Scientist: The target is the PNT domain of bonobo ETS homologous factor: STCNVSSGFFGGQWHEIHPQYWTKYQVWEWLQHLLDTNQLDASCIPFQEFDINGEHLCSMSLQEFTRAAGTAGQLLYSNLQHLKWNG

The starting binder is an antibody Fv, numbered sequentially along each chain: VH: EVQLVQSGAEVKKPGESLKISCKGSGYKSILLIIGWVRQMPGKGLEWMGDILPFISKPTYSEKFKVQVTISADKSISTAYLQWSSLKASDTAMYYCARLALYIDGSSVVAFAYWGQGTLVTVSS VL: DIVMTQTPLSLSVTPGQPASISCRSSQSLLYSGGDNYLHWYLQKPGQSPQLLIYKASNRLSGVPDRFSGSGSGTDFTLKISRVEAEDVGVYYCSQHNEDSATFGQGTKVEIK

Predicted starting complex, target first:
């Protein structure tokens, strides 16, 4: 693989920070992480629907995730709830 | 290794259109964020905007958002900067740069990699 | 936009002597977690800018240890302990947040 320093591929500070404080860049890193760890094609998550920061992301309901991400919505929502309460 | 290769120098006349490019090579990351920076002759650096080619959604400096268009073609990892009608005051060096989100595992938001620059000269 | 103000704008230094450049931001660059998201770039004559110091005090790999960054909040300093000929160029402080990026005006460092 290519250098992982600037790609955000390295599991850095985002997973050590509560999601409500994430920048939009950390939201995108989280989405990329989920694609990689679940071996999903990049088209499964529409990144343009998540041009938002962590505060906004954490306010989204399951219904909003499903509307934004379709079949991937449950995965995103469930993972985010885990990070919000167990991180 | 990350490399940013910009299109060649341009000599144009006022009123002409222009589209210059910045191609990222050697990577397949969907998190490639490219910024554009202007440097007028003898002047400092000015941020113009950023784009993530994967979603083709630019963020603009207020100063530049009505003056230029930033776009991308994600299939070839290329960002573009374009003018519909050039002015003499657009004469400048234009850099693209990759916005790094991490250095050595530490969160950062900084331009760690820069293209070679594209000199645009607009004169009658 | 966050305004970045550098002083001095020009600096002429005898080789081997120290140099100090100040950068002030109109808003705090100190984020929760304790890091200052202030970066320093060097543009050598005829070259593209290059990242030198990130997050106020961290030298990028390959940057000589005669360069040091310090400061917090709104006030930051870049120091060169012994200026060498290869250090000539224009130094910029910068920040990039979710909305925008800004650069200081630049400080031109010359040998003389």
């Amino acid at each position: 693989s290519t250098c992982n320093v600037s790609s955000g591929f390295f599991g850095g500070q985002w997973h050590e920070i509560h999601p409500q404080y994430w920048t939009k860049y950390q939201v995108w890193e989280w989405l990329q992480h989920l694609l990689d760890t679940n071996q999903l094609d990049a088209s499964c998550i529409p990144f343009q629907e998540f041009d938002i920061n962590g505060e906004h992301l954490c306010s989204m309901s399951l219904q909003e995730f499903t509307r934004a991400a379709g079949t991937a919505g449950q995965l995103l929502y469930s993972n985010l709830q885990h990070l919000k309460w167990n991180g | 290794e990350v490399q940013l290769v910009q299109s060649g120098a341009e000599v144009k006349k006022p009123g002409e259109s222009l589209k210059i490019s910045c191609k990222g090579s050697g990577y397949k990351s969907i998190l490639l964020i490219i910024g554009w920076v202007r440097q007028m002759p003898g002047k400092g650096l000015e941020w113009m905007g950023d784009i993530l080619p994967f979603i083709s959604k630019p963020t603009y400096s207020e100063k530049f958002k009505v003056q230029v268009t930033i776009s991308a073609d994600k299939s070839i990892s290329t960002a573009y900067l374009q003018w519909s009608s050039l002015k003499a005051s657009d004469t400048a060096m234009y850099y693209c740069a990759r916005l790094a989100l991490y250095i050595d595992g530490s969160s950062v938001v900084a331009f760690a990699y820069w293209g070679q620059g594209t000199l645009v000269t607009v004169s009658s | 936009d966050i305004v970045m103000t550098q002083t001095p704008l020009s600096l002429s230094v005898t080789p081997g002597q120290p140099a100090s450049i100040s950068c002030r931001s109109s808003q705090s660059l100190l984020y929760s977690g304790g890091d200052n998201y202030l970066h320093w770039y060097l543009q050598k004559p005829g070259q593209s800018p290059q990242l030198l110091i990130y997050k106020a005090s961290n030298r990028l790999s390959g940057v000589p240890d005669r360069f040091s960054g310090s400061g917090s909040g709104t006030d930051f300093t870049l120091k060169i302990s012994r200026v060498e000929a290869e250090d000539v160029g224009v130094y910029y402080c910068s920040q990039h947040n979710e909305d925008s990026a800004t650069f200081g005006q630049g400080t031109k460092v010359e040998i003389k």

What does the site look like?

Colleague: The target's helices and loops present aromatic Tyr21, Tyr25, Trp28 and Phe47, small Ala42, and polar or charged Lys24, Gln26, Glu29, Gln32 and Asp51. Every structure and effect on binding here comes from computation, not experiment.

Scientist: What happens with heavy-chain Val109 to Pro, plus light-chain Ser32 to Pro and Gly33 to Asp?

Colleague: The starting antibody has no reliable pose, so its contacts are unknown. This variant scores below it and is not reliably placed either. The start remains the parent, the design that replacements build on.

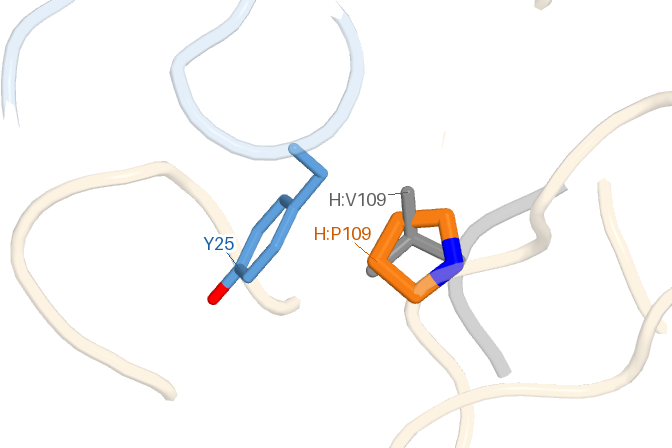
Heavy-chain Val109 to Pro is shown with target Tyr25, the old side chain in gray, the new in orange and the target in blue. The close-ups each come from a single predicted structure, whose polar contacts are dashed; a bond that most other predictions lack is treated as absent in the text.

Scientist: And heavy-chain Gly26 to Asn, Ile30 to Phe and Gly105 to Asn?

Colleague: The predicted effect is negative. Losing glycines may restrict loop shapes, but the pose is too uncertain to say.

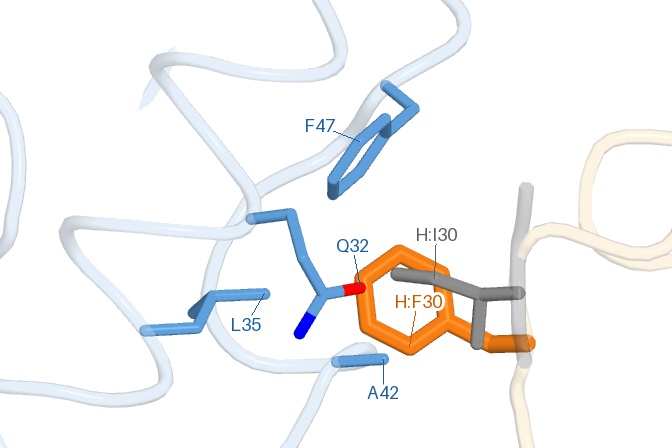
Heavy-chain Ile30 to Phe appears with target Gln32, Leu35, Ala42 and Phe47.

Scientist: What about heavy-chain Ile33 to Met, Ala100 to Gln and Tyr102 to Val?

Colleague: Computed binding goes down, with no trustworthy contacts to explain it.

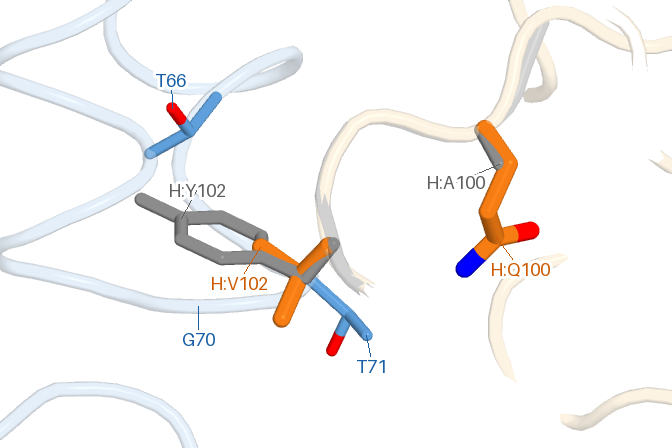
Heavy-chain Tyr102 to Val and Ala100 to Gln appear with target Thr66, Gly70 and Thr71, the parent overlaid on the variant's pose.

Scientist: Heavy-chain Leu52 to Arg, Phe54 to Glu and Tyr102 to Thr?

Colleague: That is computed to be unfavorable. Two hydrophobic CDR-H2 side chains become charged, which could make burial costly, though placement remains unresolved.

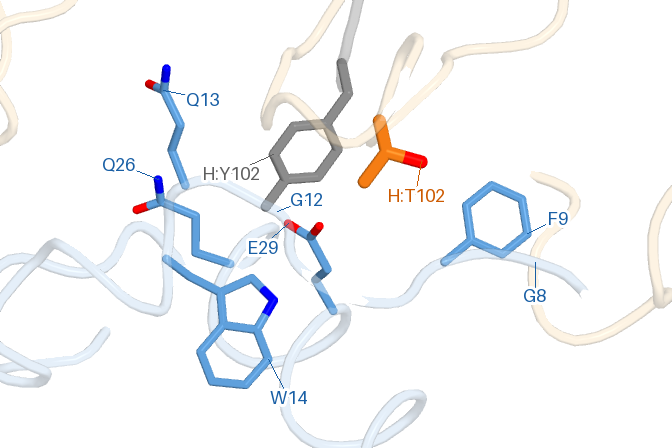
Heavy-chain Tyr102 to Thr appears with target Trp14, Gln26 and Glu29.

Scientist: How do heavy-chain Leu52 to Phe and Phe54 to Tyr fare?

Colleague: The variant scores about level with the parent and still lacks a dependable pose. Neither replacement is kept.

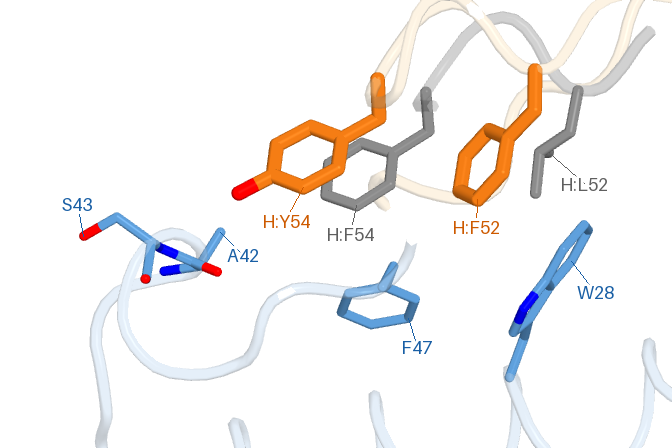
Heavy-chain Leu52 to Phe and Phe54 to Tyr appear with target Trp28, Ala42, Ser43 and Phe47.

Scientist: And heavy-chain Ile30 to Ser and Leu101 to Val, with light-chain Glu98 to His?

Colleague: They are predicted to impair binding. Lost hydrophobic surface is a possible cause, without a settled pose to support it.

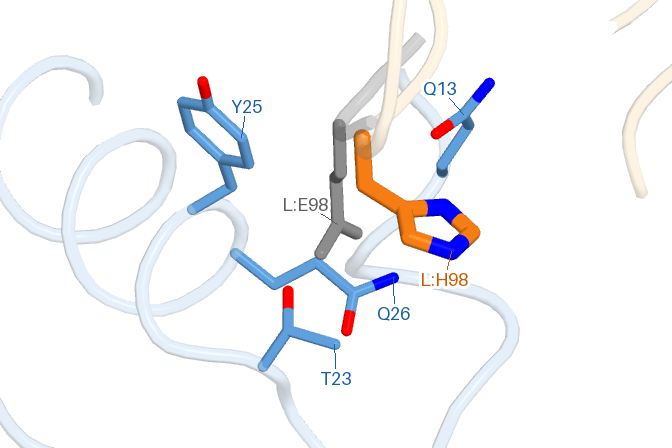
Light-chain Glu98 to His appears with target Thr23, Tyr25 and Gln26, the parent overlaid on the variant's pose.

Scientist: What of heavy-chain Leu31 to His, Phe54 to Val and Tyr102 to Phe?

Colleague: This scores below the parent, still the starting antibody. The uncertain structure offers no reason.

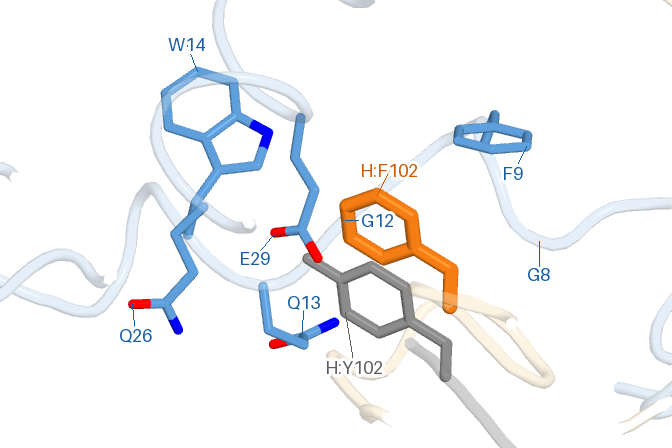
Heavy-chain Tyr102 to Phe is drawn with target Trp14, Gln26 and Glu29.

Scientist: And heavy-chain Leu52 to Phe and Tyr102 to Arg, with light-chain Ser32 to Pro?

Colleague: Computed binding goes up sharply, and this becomes the parent. A credible pose emerges: heavy-chain Phe52 rests against target Trp28 and Phe47, heavy-chain Arg102 in CDR-H3 forms a salt bridge with target Glu29, and light-chain Pro32 in CDR-L1 lies against target Tyr21.

Ring packing and charge pairing plausibly anchor separate loops together. The phenylalanine and proline each appear in earlier variants without a gain, but with different companions, so the arginine cannot take sole credit.

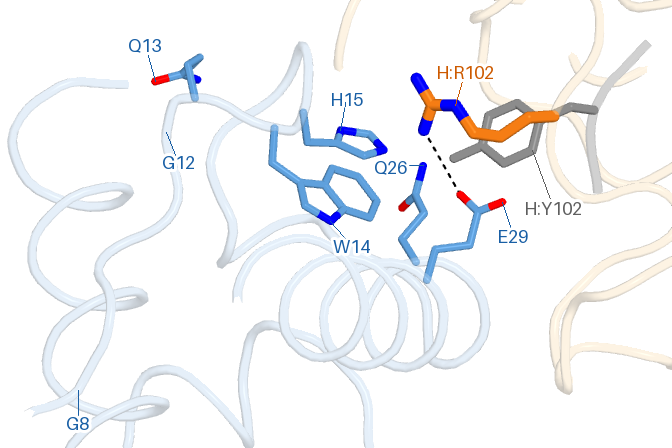
Heavy-chain Tyr102 to Arg is drawn with target Trp14, His15, Gln26 and Glu29.

Scientist: What about heavy-chain Phe54 to Tyr with light-chain Gly33 to Asp?

Colleague: In the parent, the phenylalanine contacts target Ala42 and Phe47, while the glycine only grazes target Ile17. The predicted effect is positive, and both replacements carry forward.

The aspartate now sits against target Ile17. The tyrosine keeps only target Ala42, and heavy-chain Leu31 loses target Gln32. Fuller light-chain contact may outweigh these losses, although neither replacement is isolated.

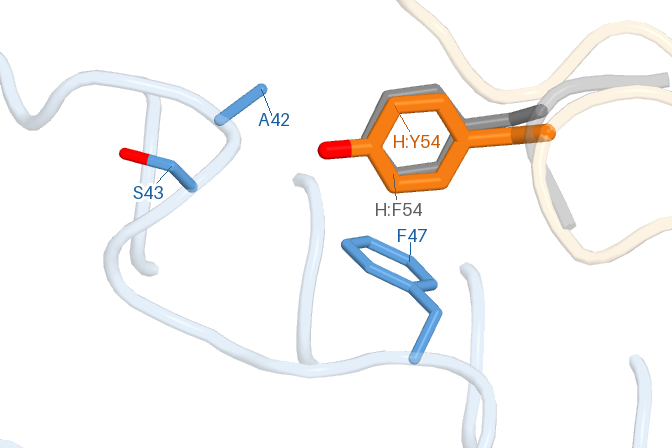
Heavy-chain Phe54 to Tyr appears with target Ala42, Ser43 and Phe47.

Scientist: And heavy-chain Leu101 to Tyr, with light-chain Tyr37 to Ser and Glu98 to Tyr?

Colleague: The leucine lies against target Tyr25 and Glu29, and light-chain Tyr37 brushes target Gln26. The CDR-L3 glutamate touches target Thr23 and hydrogen-bonds to the backbone of target Lys24.

The variant scores far below the parent and can no longer be placed reliably. The new rings may crowd the interface and disrupt that hydrogen bond.

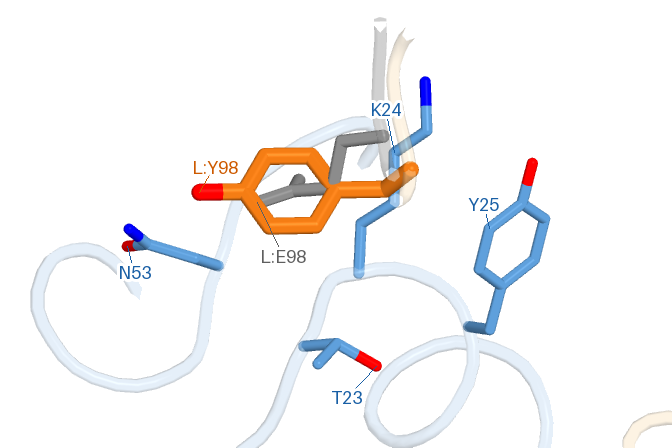
Light-chain Glu98 to Tyr appears with target Thr23, Lys24, Tyr25 and Asn53, the parent overlaid on the variant's pose.

Scientist: How about heavy-chain Arg102 to Asp and light-chain Pro32 to Tyr?

Colleague: The arginine pairs with target Glu29, and the proline meets target Tyr21. Replacing them is computed to be strongly unfavorable.

The tyrosine still reaches target Tyr21, but the aspartate puts negative charge beside target Glu29, and heavy-chain Ser107 loses its hydrogen bond to target Gln26. Repulsion in place of a salt bridge is the likeliest cause. New hydrogen bonds from heavy-chain Tyr54 to the target backbone at Ala42 and Ser43 apparently cannot compensate.

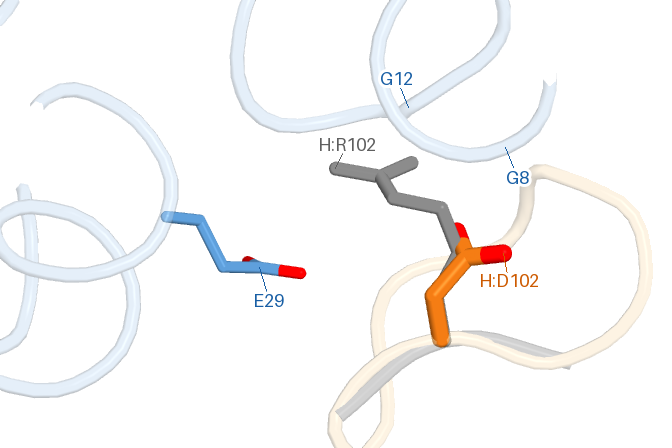
Heavy-chain Arg102 to Asp appears with target Gly8, Gly12 and Glu29, the parent overlaid on the variant's pose.

Scientist: And heavy-chain Tyr54 to Glu, with light-chain Asp33 to Gly and Ala101 to Val?

Colleague: The tyrosine contacts target Ala42 and the aspartate target Ile17, while the alanine has no consistent target partner. Computed binding goes down steeply.

The glutamate lies against target Phe47, the glycine hardly reaches target Ile17, and heavy-chain Ile30 shifts from target Ala42 to Gln32. A charge on a hydrophobic patch is probably costly, though the light-chain replacements may contribute.

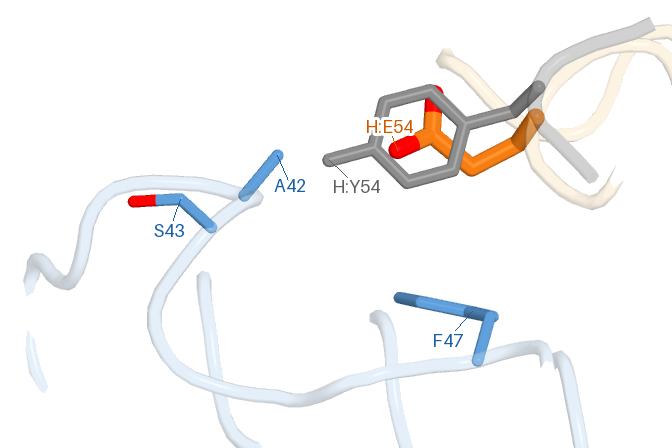
Heavy-chain Tyr54 to Glu is drawn with target Ala42, Ser43 and Phe47.

Scientist: What about heavy-chain Leu32 to Asn, Lys57 to Ser and Ser106 to Gln?

Colleague: Only the lysine steadily engages the target, through a salt bridge to its Asp51. The set is predicted to improve binding, making this the parent.

Heavy-chain Ser57 hydrogen-bonds to that aspartate, while the other two make no lasting target contact. Heavy-chain Leu31, Tyr54 and Ile55 gain packing against target Gln32, Phe47 and Asp51, respectively. The shorter serine may let CDR-H2 settle closer, but indirect effects of its companions are also possible.

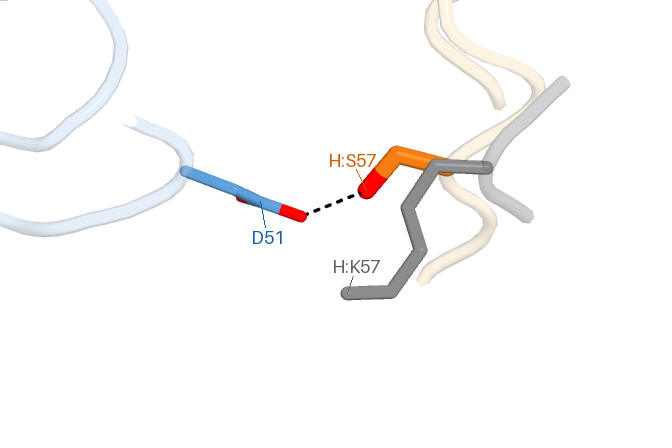
Heavy-chain Lys57 to Ser appears with target Asp51.

Scientist: And heavy-chain Ile30 to His, Leu31 to Ser and Ile33 to Met?

Colleague: In this CDR-H1 stretch, Ile30 covers target Ala42 and Phe47, Leu31 meets target Trp28, Glu29 and Gln32, and Ile33 touches target Tyr25 and Trp28. The predicted effect is strongly negative.

The methionine keeps the same partners, but the histidine leaves target Phe47 for Gln32 and Leu35, and the serine merely skims target Gln32. Lost hydrophobic cover probably outweighs a new salt bridge between heavy-chain Lys28 and target Asp36.

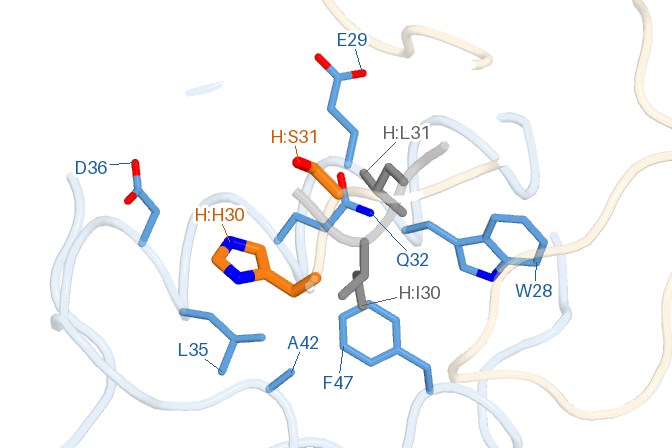
Heavy-chain Ile30 to His and Leu31 to Ser appear with target Trp28, Gln32, Leu35, Ala42 and Phe47.

Scientist: What of heavy-chain Tyr54 to Asp and Gln106 to Glu, with light-chain Pro32 to Ser?

Colleague: The tyrosine rests on target Ala42 and Phe47, the proline on target Tyr21, and the glutamine has no stable target contact. This variant scores far below the parent.

Neither new acid steadily engages the target, and the serine only brushes target Ile17 and Tyr21. Removing both rings likely strips packing from two separate patches.

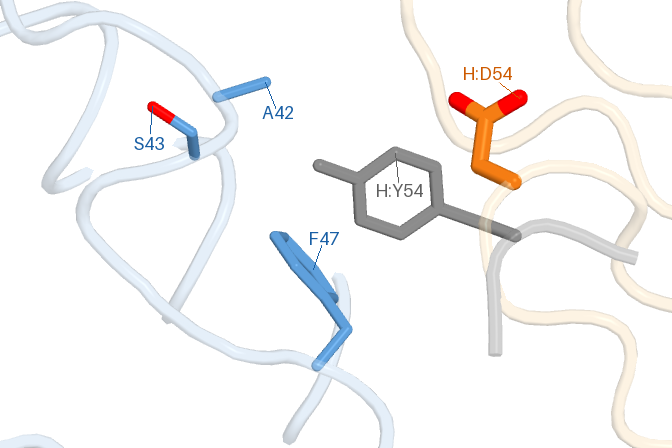
Heavy-chain Tyr54 to Asp appears with target Ala42, Ser43 and Phe47.

Scientist: And heavy-chain Leu31 to Lys with Ile55 to Tyr?

Colleague: The leucine contacts target Trp28, Glu29 and Gln32, and the isoleucine target Phe47, Gln48 and Asp51. The pair is predicted to impair binding severely, and no dependable pose remains. A buried charge or an oversized ring could be responsible, but there are no contacts to decide it.

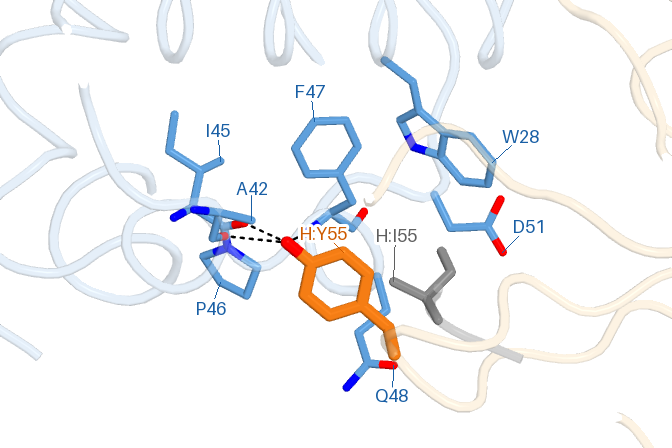
Heavy-chain Ile55 to Tyr is drawn with target Trp28, Phe47, Gln48 and Asp51.

Scientist: Which design is best overall?

Colleague: The one carrying heavy-chain Asn32, Phe52, Tyr54, Ser57, Arg102 and Gln106, with light-chain Pro32 and Asp33. It scores far above the start, with moderate confidence in its predicted interface.

Its sequence is: VH: EVQLVQSGAEVKKPGESLKISCKGSGYKSILNIIGWVRQMPGKGLEWMGDIFPYISSPTYSEKFKVQVTISADKSISTAYLQWSSLKASDTAMYYCARLALRIDGQSVVAFAYWGQGTLVTVSS VL: DIVMTQTPLSLSVTPGQPASISCRSSQSLLYPDGDNYLHWYLQKPGQSPQLLIYKASNRLSGVPDRFSGSGSGTDFTLKISRVEAEDVGVYYCSQHNEDSATFGQGTKVEIK

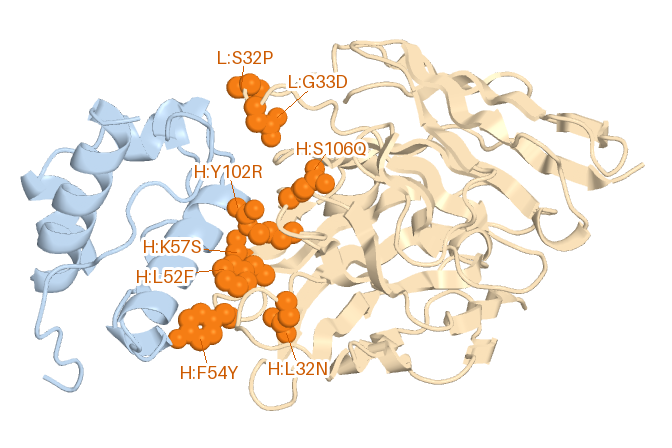
The whole complex shows the target in pale blue and the binder in pale orange, with side chains that differ from the start as orange spheres.

Scientist: So what does this target want from a binder?

Colleague: The predictions favor hydrophobic cover over target Trp28, Ala42 and Phe47, from aliphatic side chains at heavy-chain 30, 31 and 55 and aromatic ones at 52 and 54. They also favor arginine at heavy-chain 102 opposite target Glu29, proline at light-chain 32 against target Tyr21, and possibly a small hydrogen-bonding residue at heavy-chain 57. Heavy-chain Leu101 and light-chain Glu98 meet target Tyr25, and that glutamate also hydrogen-bonds to target Lys24 and Asn53.

They disfavor acids at heavy-chain 54 or 102, polar or charged residues at heavy-chain 30 and 31, and bulky rings at heavy-chain 55 and 101 or light-chain 98. Since the replacements all come in groups, each preference remains an inference.